# Recognition of GreA by a minibinder

The target is transcription elongation factor GreA from Bacillota.

Target sequence: MYKFTLSKPVFENLLMHIVNIEHDKNNLVDEYFPEKTKERHRFKNMLDNYIEKIDFLIGNHLNVSENADNKLPFVVINSVVDILDMNTNDIFCRRIVTPENNKETGDVSIFSPLGKSLLLKKVGDEVMVNTPAGKRKYKIQSVRLDN

Starting binder: SAKEELKELLKKNGKELFFVDPEELREELAKVFGEEKLAKLFKMQEAQSYEEAAELFAEVFGKKPEEDPKLFEKALRFVFEGSYEELEELVEEQ

Here is the predicted structure of the unmutated complex.
Amino acid sequence: MYKFTLSKPVFENLLMHIVNIEHDKNNLVDEYFPEKTKERHRFKNMLDNYIEKIDFLIGNHLNVSENADNKLPFVVINSVVDILDMNTNDIFCRRIVTPENNKETGDVSIFSPLGKSLLLKKVGDEVMVNTPAGKRKYKIQSVRLDN
Amino acid sequence: SAKEELKELLKKNGKELFFVDPEELREELAKVFGEEKLAKLFKMQEAQSYEEAAELFAEVFGKKPEEDPKLFEKALRFVFEGSYEELEELVEEQ
């Protein structure tokens, strides 16, 4: 079984991240979607799926080592993603963030079309991003967590 | 007014834009940019060269990319990635 290897500080950050989301789930749902709408239910389901996938990853597929490459099999919040624009064959890099942490040029919010389309997608997946200008196809080349 | 309404939507409802149909957003954008400028902005997605993208950008914003490289990058990111956070500055330039 192929396993992904994280350094100890990066693994601890991932653990803290998921613990915080689990603890604050209802507050996050209320903060982003305070009214009882279909969008609120969809967001809550997305958070539940997010938590479940990361819990499964941690329990089944991660090793900790001093000589880790810090790569992951799928996109998570705070990960750095190398992305192929399939129309131009250019590769670019984005850090996946929540809206309140979108502070740098290379950041992309999970609430943007690109960020939304990438979250939880696997390395090698092709994603279709639906923008007001039109649809565009990208391929996930790699995912990692930085310190 | 239309500009102010869209800016308030972007600030208050960025989360709601998460699920919004891009075509519905296009209609609000057309009120701000005008149909002709919006069509040129969107045509940047289909540009075959840097020069073509730069000409379209200049027609929409009245500047060459070298005059405002951050705005040019934001326009490209919006058009190719749909980065709604970038949209606030693009709207402000109108």

Every structure, gain and loss described here is a computational estimate rather than a measurement.

## Step 1: R77K and F80R

Both changes lie in the binder's fifth helix. R77 hydrogen-bonds to the backbone of target T105 and D107, near the like-charged R94. Binder F80 rests against target R136, and its backbone bonds to Y138.

In the predictions, the pair seems to help greatly, and it becomes the parent for the next step. K77 and R80 keep the old contacts, and R80 even brings positive charge close to target R136, so these sites do not explain the gain. Some of it may come from binder Q45, which adds hydrogen bonds to target T131 and the G134 backbone.

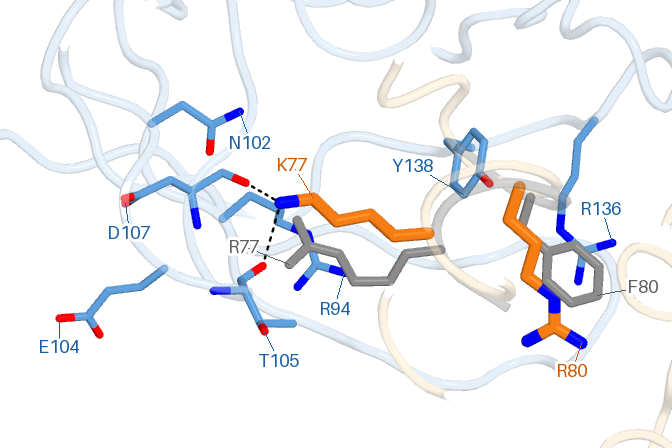
R77K and F80R near target R94, T105, D107, R136 and Y138, with old side chains gray, new ones orange and target residues blue. Each close-up shows one of several predicted models, with close polar atoms joined by dashes; only those that persist from model to model count as bonds in the text.

## Step 2: E16A, F19W and P22Y

In a binder loop, E16 lies against target F33, and F19 against F33, E39, R42 and F43. Binder P22, in the second helix, meets target N130, T131 and P132.

Compared with the parent, this set is predicted to enhance affinity, and it is carried forward. Y22 keeps the proline's partners and adds a hydrogen bond to the target's N130 backbone. W19 holds target F33, E39 and R42, while A16 only grazes F33. Larger rings and the new bond plausibly contribute, though their shares cannot be separated.

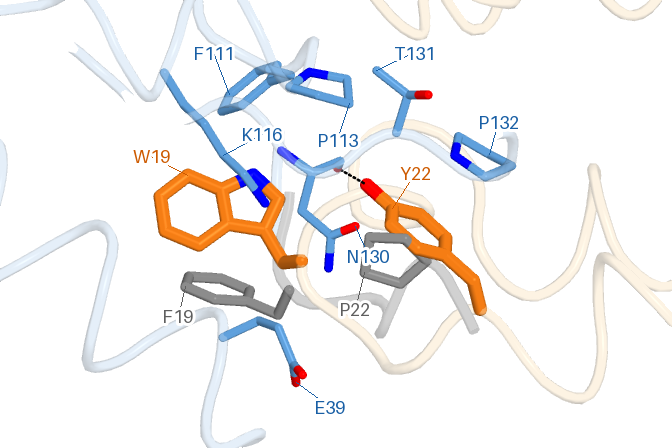
F19W and P22Y with target E39, F111, N130, T131 and P132.

## Step 3: Q45L and E85W

Binder Q45, in the third helix, hydrogen-bonds to target T131 and the G134 backbone and nestles against A133 and G134. Binder E85, in the sixth helix, bonds to target N102.

Computationally, the variant binds far less favorably than the parent and is dropped. It has no reliable placement on the target. Leucine cannot replace the amide's hydrogen bonds, nor tryptophan mimic a carboxylate, so either loss could be responsible.

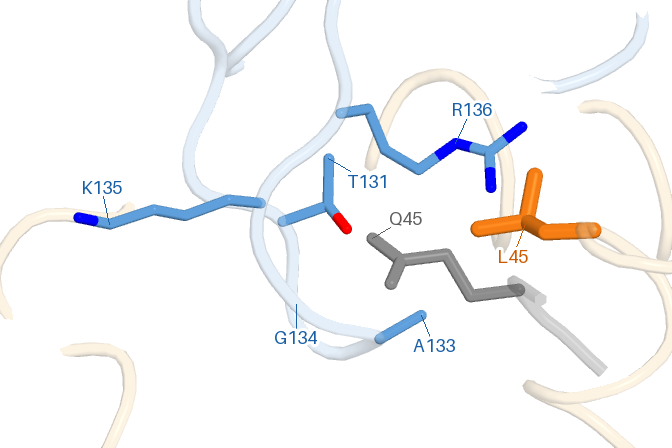
Q45L beside target T131, A133, G134 and R136.

## Step 4: E46Q and E81D

Binder E46, in the third helix, only brushes target R136. Binder E81, in the fifth, forms a salt bridge with target R94 and meets L114 through packing and a backbone-to-backbone hydrogen bond.

These changes seem to help predicted binding, and the variant becomes the parent. Q46 hydrogen-bonds to target R136. D81 preserves the glutamate's interactions and also touches target V108, suggesting that the shorter acid fits more snugly. Binder K77 shifts away from target R94 and bonds to N102, while binder V79 loses a backbone bond to target T131. Neither change can be credited alone.

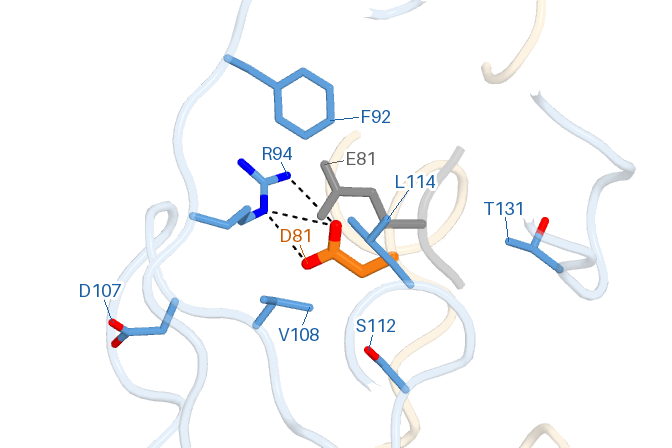
E81D among target R94, V108 and L114.

## Step 5: N13T and Q48K

Both binder residues are peripheral. N13, in the first helix, skims target F33 and E39, and Q48, in a loop, skims target N87 and T88.

The pair is predicted to reduce affinity sharply relative to the parent, which stays. The binding arrangement becomes uncertain, something such faint contacts do not explain. One possibility is that β-branched threonine unsettles the helix.

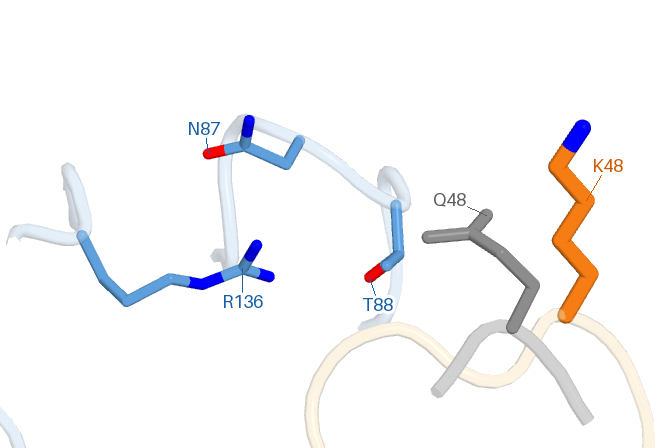
Q48K near target N87, T88 and R136.

## Step 6: Q45D and D81G

Binder Q45 bonds to target T131 and G134 and now also leans on R136. Binder D81 pairs with target R94 and sits against V108 and L114.

Computationally, this binder fares much worse than the parent and is set aside. No dependable complex emerges. Aspartate is shorter than glutamine and lacks its hydrogen-bond donor, while glycine removes the salt bridge and side-chain packing. Both sites are probably weakened.

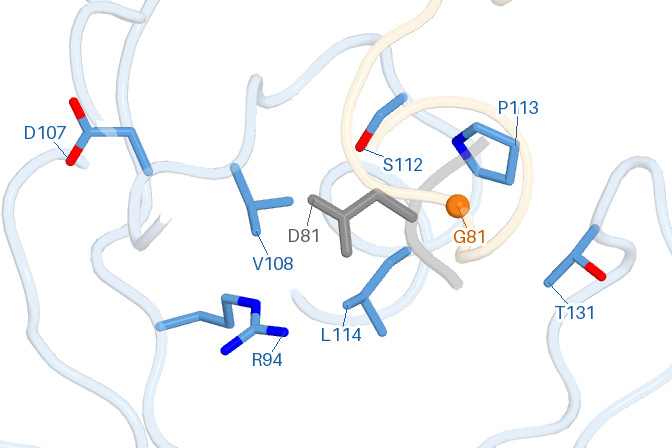
D81G beside target R94, V108 and L114.

## Step 7: F18T and R80Y

Binder F18, in a loop, covers target F111, S112, P113 and K116. In the current parent, binder R80 forms salt bridges with target D85 and D90 and lies against F92, close to R94.

The changes seem to hurt predicted binding badly and are not kept. The variant's position on the target is unresolved. Threonine offers much less surface than a phenyl ring, and tyrosine cannot form salt bridges, so either could account for the loss.

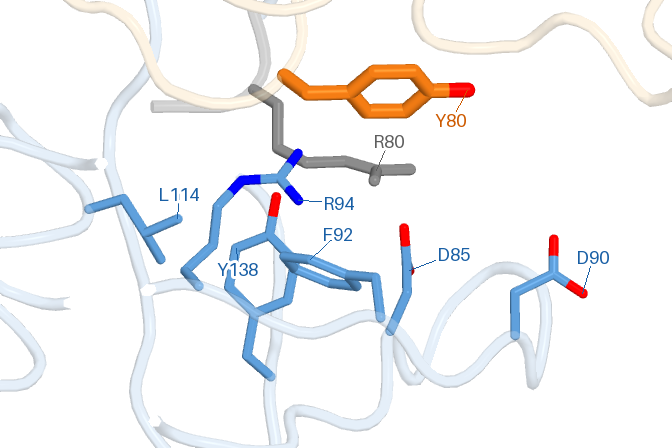
R80Y near target D85, D90, F92 and R94.

## Step 8: N13E and D81S

Binder N13 lies at the fringe by target F33 and E39, while binder D81 engages target R94, V108 and L114.

Compared with the parent, the pair is predicted to lower affinity greatly, and it is discarded. No trustworthy pose is found. Serine is small and polar but cannot supply a countercharge to target R94. An acid near target E39 may add to the cost.

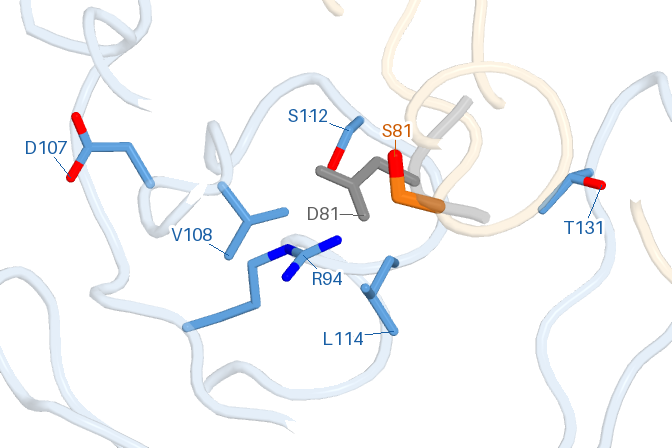
D81S, with the variant laid onto the earlier design's pose, near target R94, V108 and L114.

## Step 9: F18W, F42N and F78L

Binder F18 spans target F111 to P113 and K116. Binder F42, in the third helix, contacts target P132 and A133, and binder F78, in the fifth, also meets P132.

In the computation, this variant binds far less well, so the parent stands. Its docking is too uncertain to interpret. Aromatic faces stack well on proline, and removing both rings from target P132 is a likely cost, although tryptophan may also crowd its site.

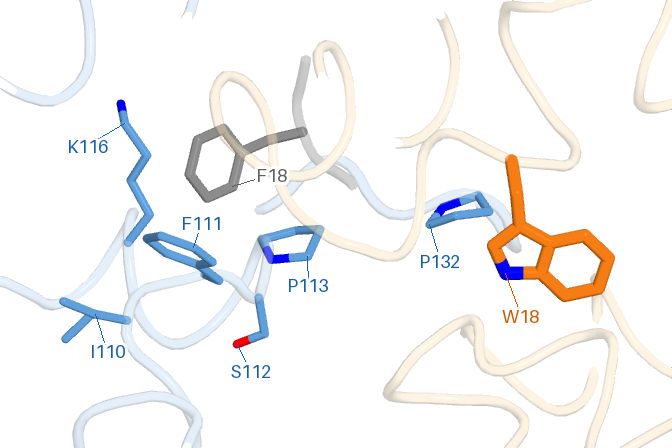
F18W, with the variant laid onto the earlier design's pose, beside target F111, S112, P113 and K116.

## Step 10: Q45E, G82H and E85Y

Binder Q45 bonds to target T131 and G134, and binder E85 to target N102. Binder G82, in a loop, lightly touches target S112, P113 and P132.

The set seems to do great harm to predicted binding and is not adopted. The pose shifts: H82 meets target L114 and T131, Y85 meets target P99, and E45 merely grazes target R136. Binder F18 loses target S112 and P113, and binder Y22 loses its bond to target N130. Removing the amide or adding bulk at the glycine may displace the binder.

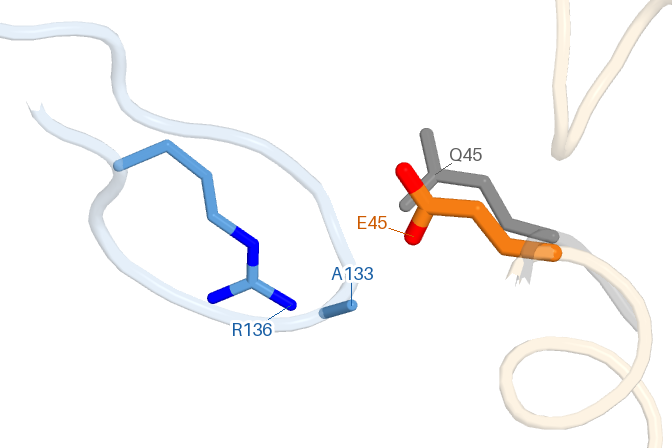
Q45E near target A133 and R136, with the old binder laid onto the new pose.

## Step 11: N13E and F42Y

Binder N13 has only glancing contact with target F33 and E39, and binder F42 rests on target P132 and A133.

Relative to the parent, the pair is predicted to weaken affinity considerably, and it is left behind. Y42 keeps the same partners, but E13 finds no lasting contact. Binder F18 slips off target S112 and P113, and binder W19 off target F43, which it touches in the parent. Repulsion between the new acid and target E39 could loosen this loop, though the added hydroxyl may also matter.

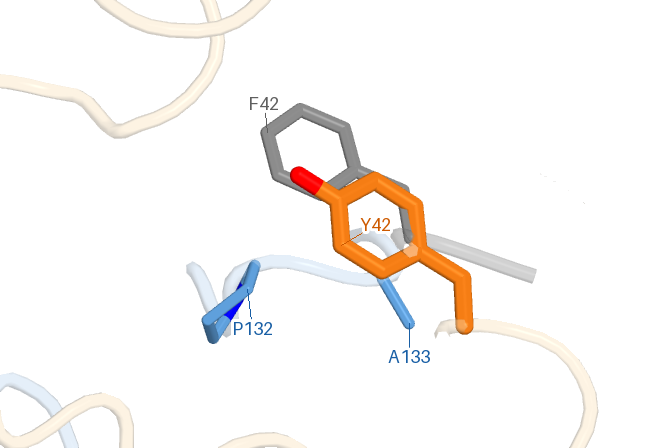
F42Y against target P132 and A133.

## Step 12: N13W and D81V

Binder N13 again starts at the edge by target F33 and E39, and binder D81 in its salt bridge with target R94.

Computationally, the variant compares very unfavorably with the parent and is dropped. No credible binding mode is found. Valine might suit target V108 and L114 but leaves R94 unpaired. Glycine, serine and valine all remove the acid, which suggests that its charge matters, although each comes with another change.

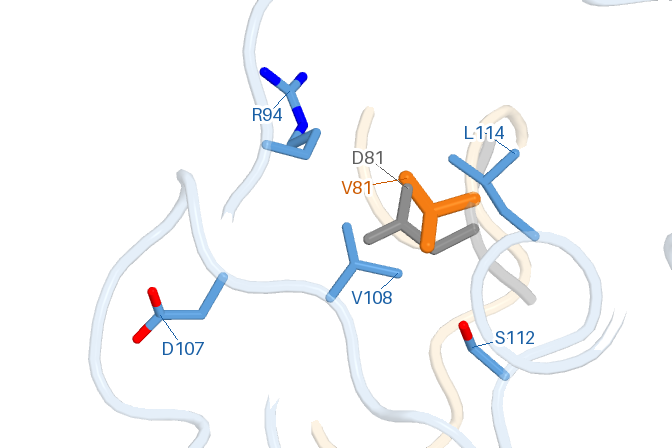
D81V among target R94, V108 and L114.

## Step 13: G14E and F42Y

Binder G14, in a loop, just reaches target F33 and F111. Binder F42 lies on target P132 and A133.

The pair seems to hurt predicted binding severely, and the parent is retained. Y42 again keeps its partners, while E14 makes no persistent contact. Binder F18, W19 and Y22 lose, respectively, target P113, F43 and the bond to N130. The loop may need glycine's flexibility. Because both Y42 variants also add a glutamate, the tyrosine's own effect remains unknown.

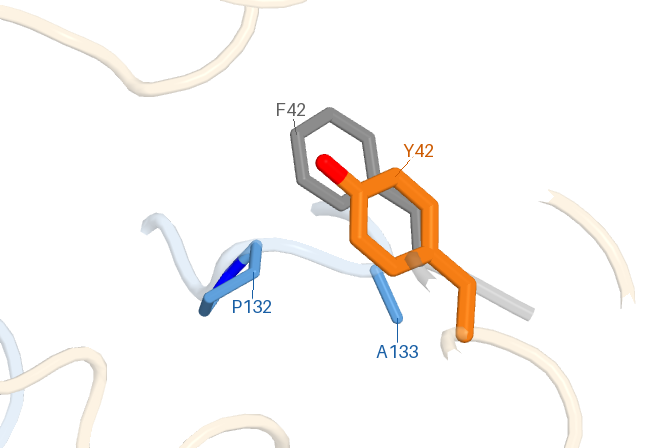
F42Y beside target P132 and A133.

## Step 14: F18L and Q45R

Binder F18 lies across target F111, S112, P113 and K116. Binder Q45 fits against target A133, G134 and R136 and bonds to T131.

These changes are predicted to reduce affinity steeply from the parent's level and are not carried forward. The model cannot place the binder with confidence. Leucine lacks the flat aromatic face, and arginine brings extra length and positive charge beside target R136. Either may spoil the fit.

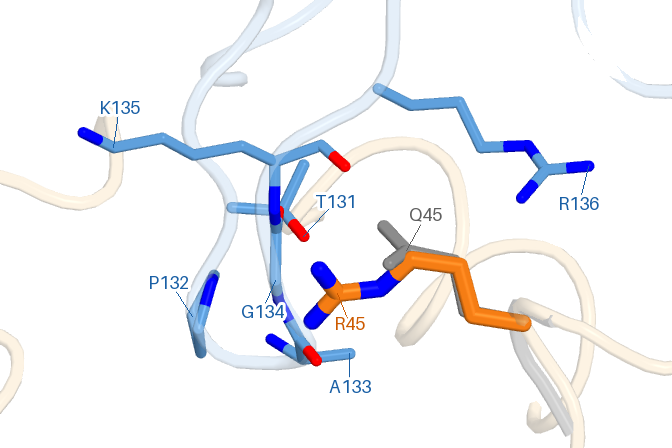
Q45R, with the variant laid onto the earlier design's pose, near target T131, A133, G134 and R136.

## Step 15: Y22W and K77N

Binder Y22 lies along target N130 to P132 and bonds to the N130 backbone. Binder K77 bonds to target N102 and the D107 backbone and touches T105.

Computationally, this variant binds much less favorably than the parent and is set aside. W22 reaches target P113 but gives up T131 and the hydrogen bond. N77 bonds to target R94 in place of the lysine's partners, and binder F18 and W19 lose some packing. The new contacts apparently do not repay those lost.

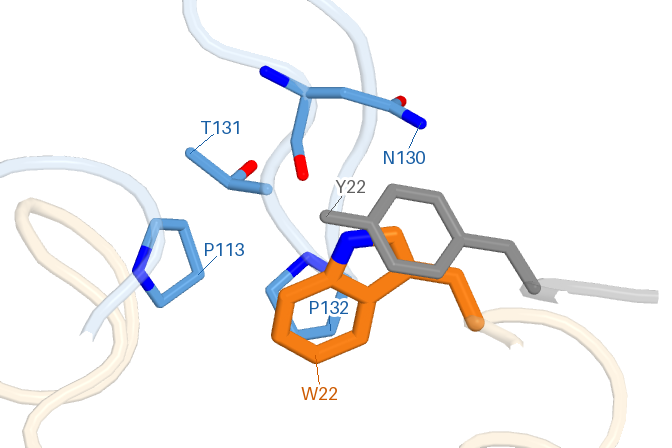
Y22W near target P113, N130, T131 and P132.

## The resulting design

The best design is the one from step 4, carrying E16A, F19W, P22Y, E46Q, R77K, F80R and E81D. It is predicted to bind far better than the starting binder, with a confidently modelled interface.

Final binder: SAKEELKELLKKNGKALFWVDYEELREELAKVFGEEKLAKLFKMQQAQSYEEAAELFAEVFGKKPEEDPKLFEKALKFVRDGSYEELEELVEEQ

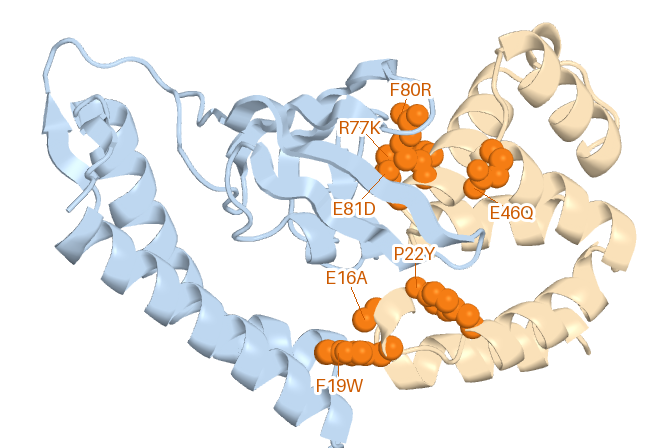
The whole final complex, with the target pale blue, the binder pale orange and side chains that differ from the start as orange spheres.

## What GreA wants from a binder

The predictions favor aromatic packing combined with closely matched polar groups, though no change is tested alone. Binder F18 covers target F111 to P113 and K116, and binder W19 meets target F33, E39, R42 and F43. Binder Y22, L25, F42 and F78 surround target P132, with the tyrosine also bonding to the N130 backbone.

Among the polar sites, the predictions favor glutamine at binder positions 45 and 46, facing target T131, G134 and R136. They favor an acid at 81 for target R94, arginine at 80 for target D85 and D90, and lysine at 77 and glutamate at 85 near target N102.

They argue against removing the acid at binder position 81, replacing Q45 or F18, or stripping rings from around target P132. Even the lightly engaged binder residues N13 and G14 appear best left alone, since every variant that alters them is predicted to bind far worse.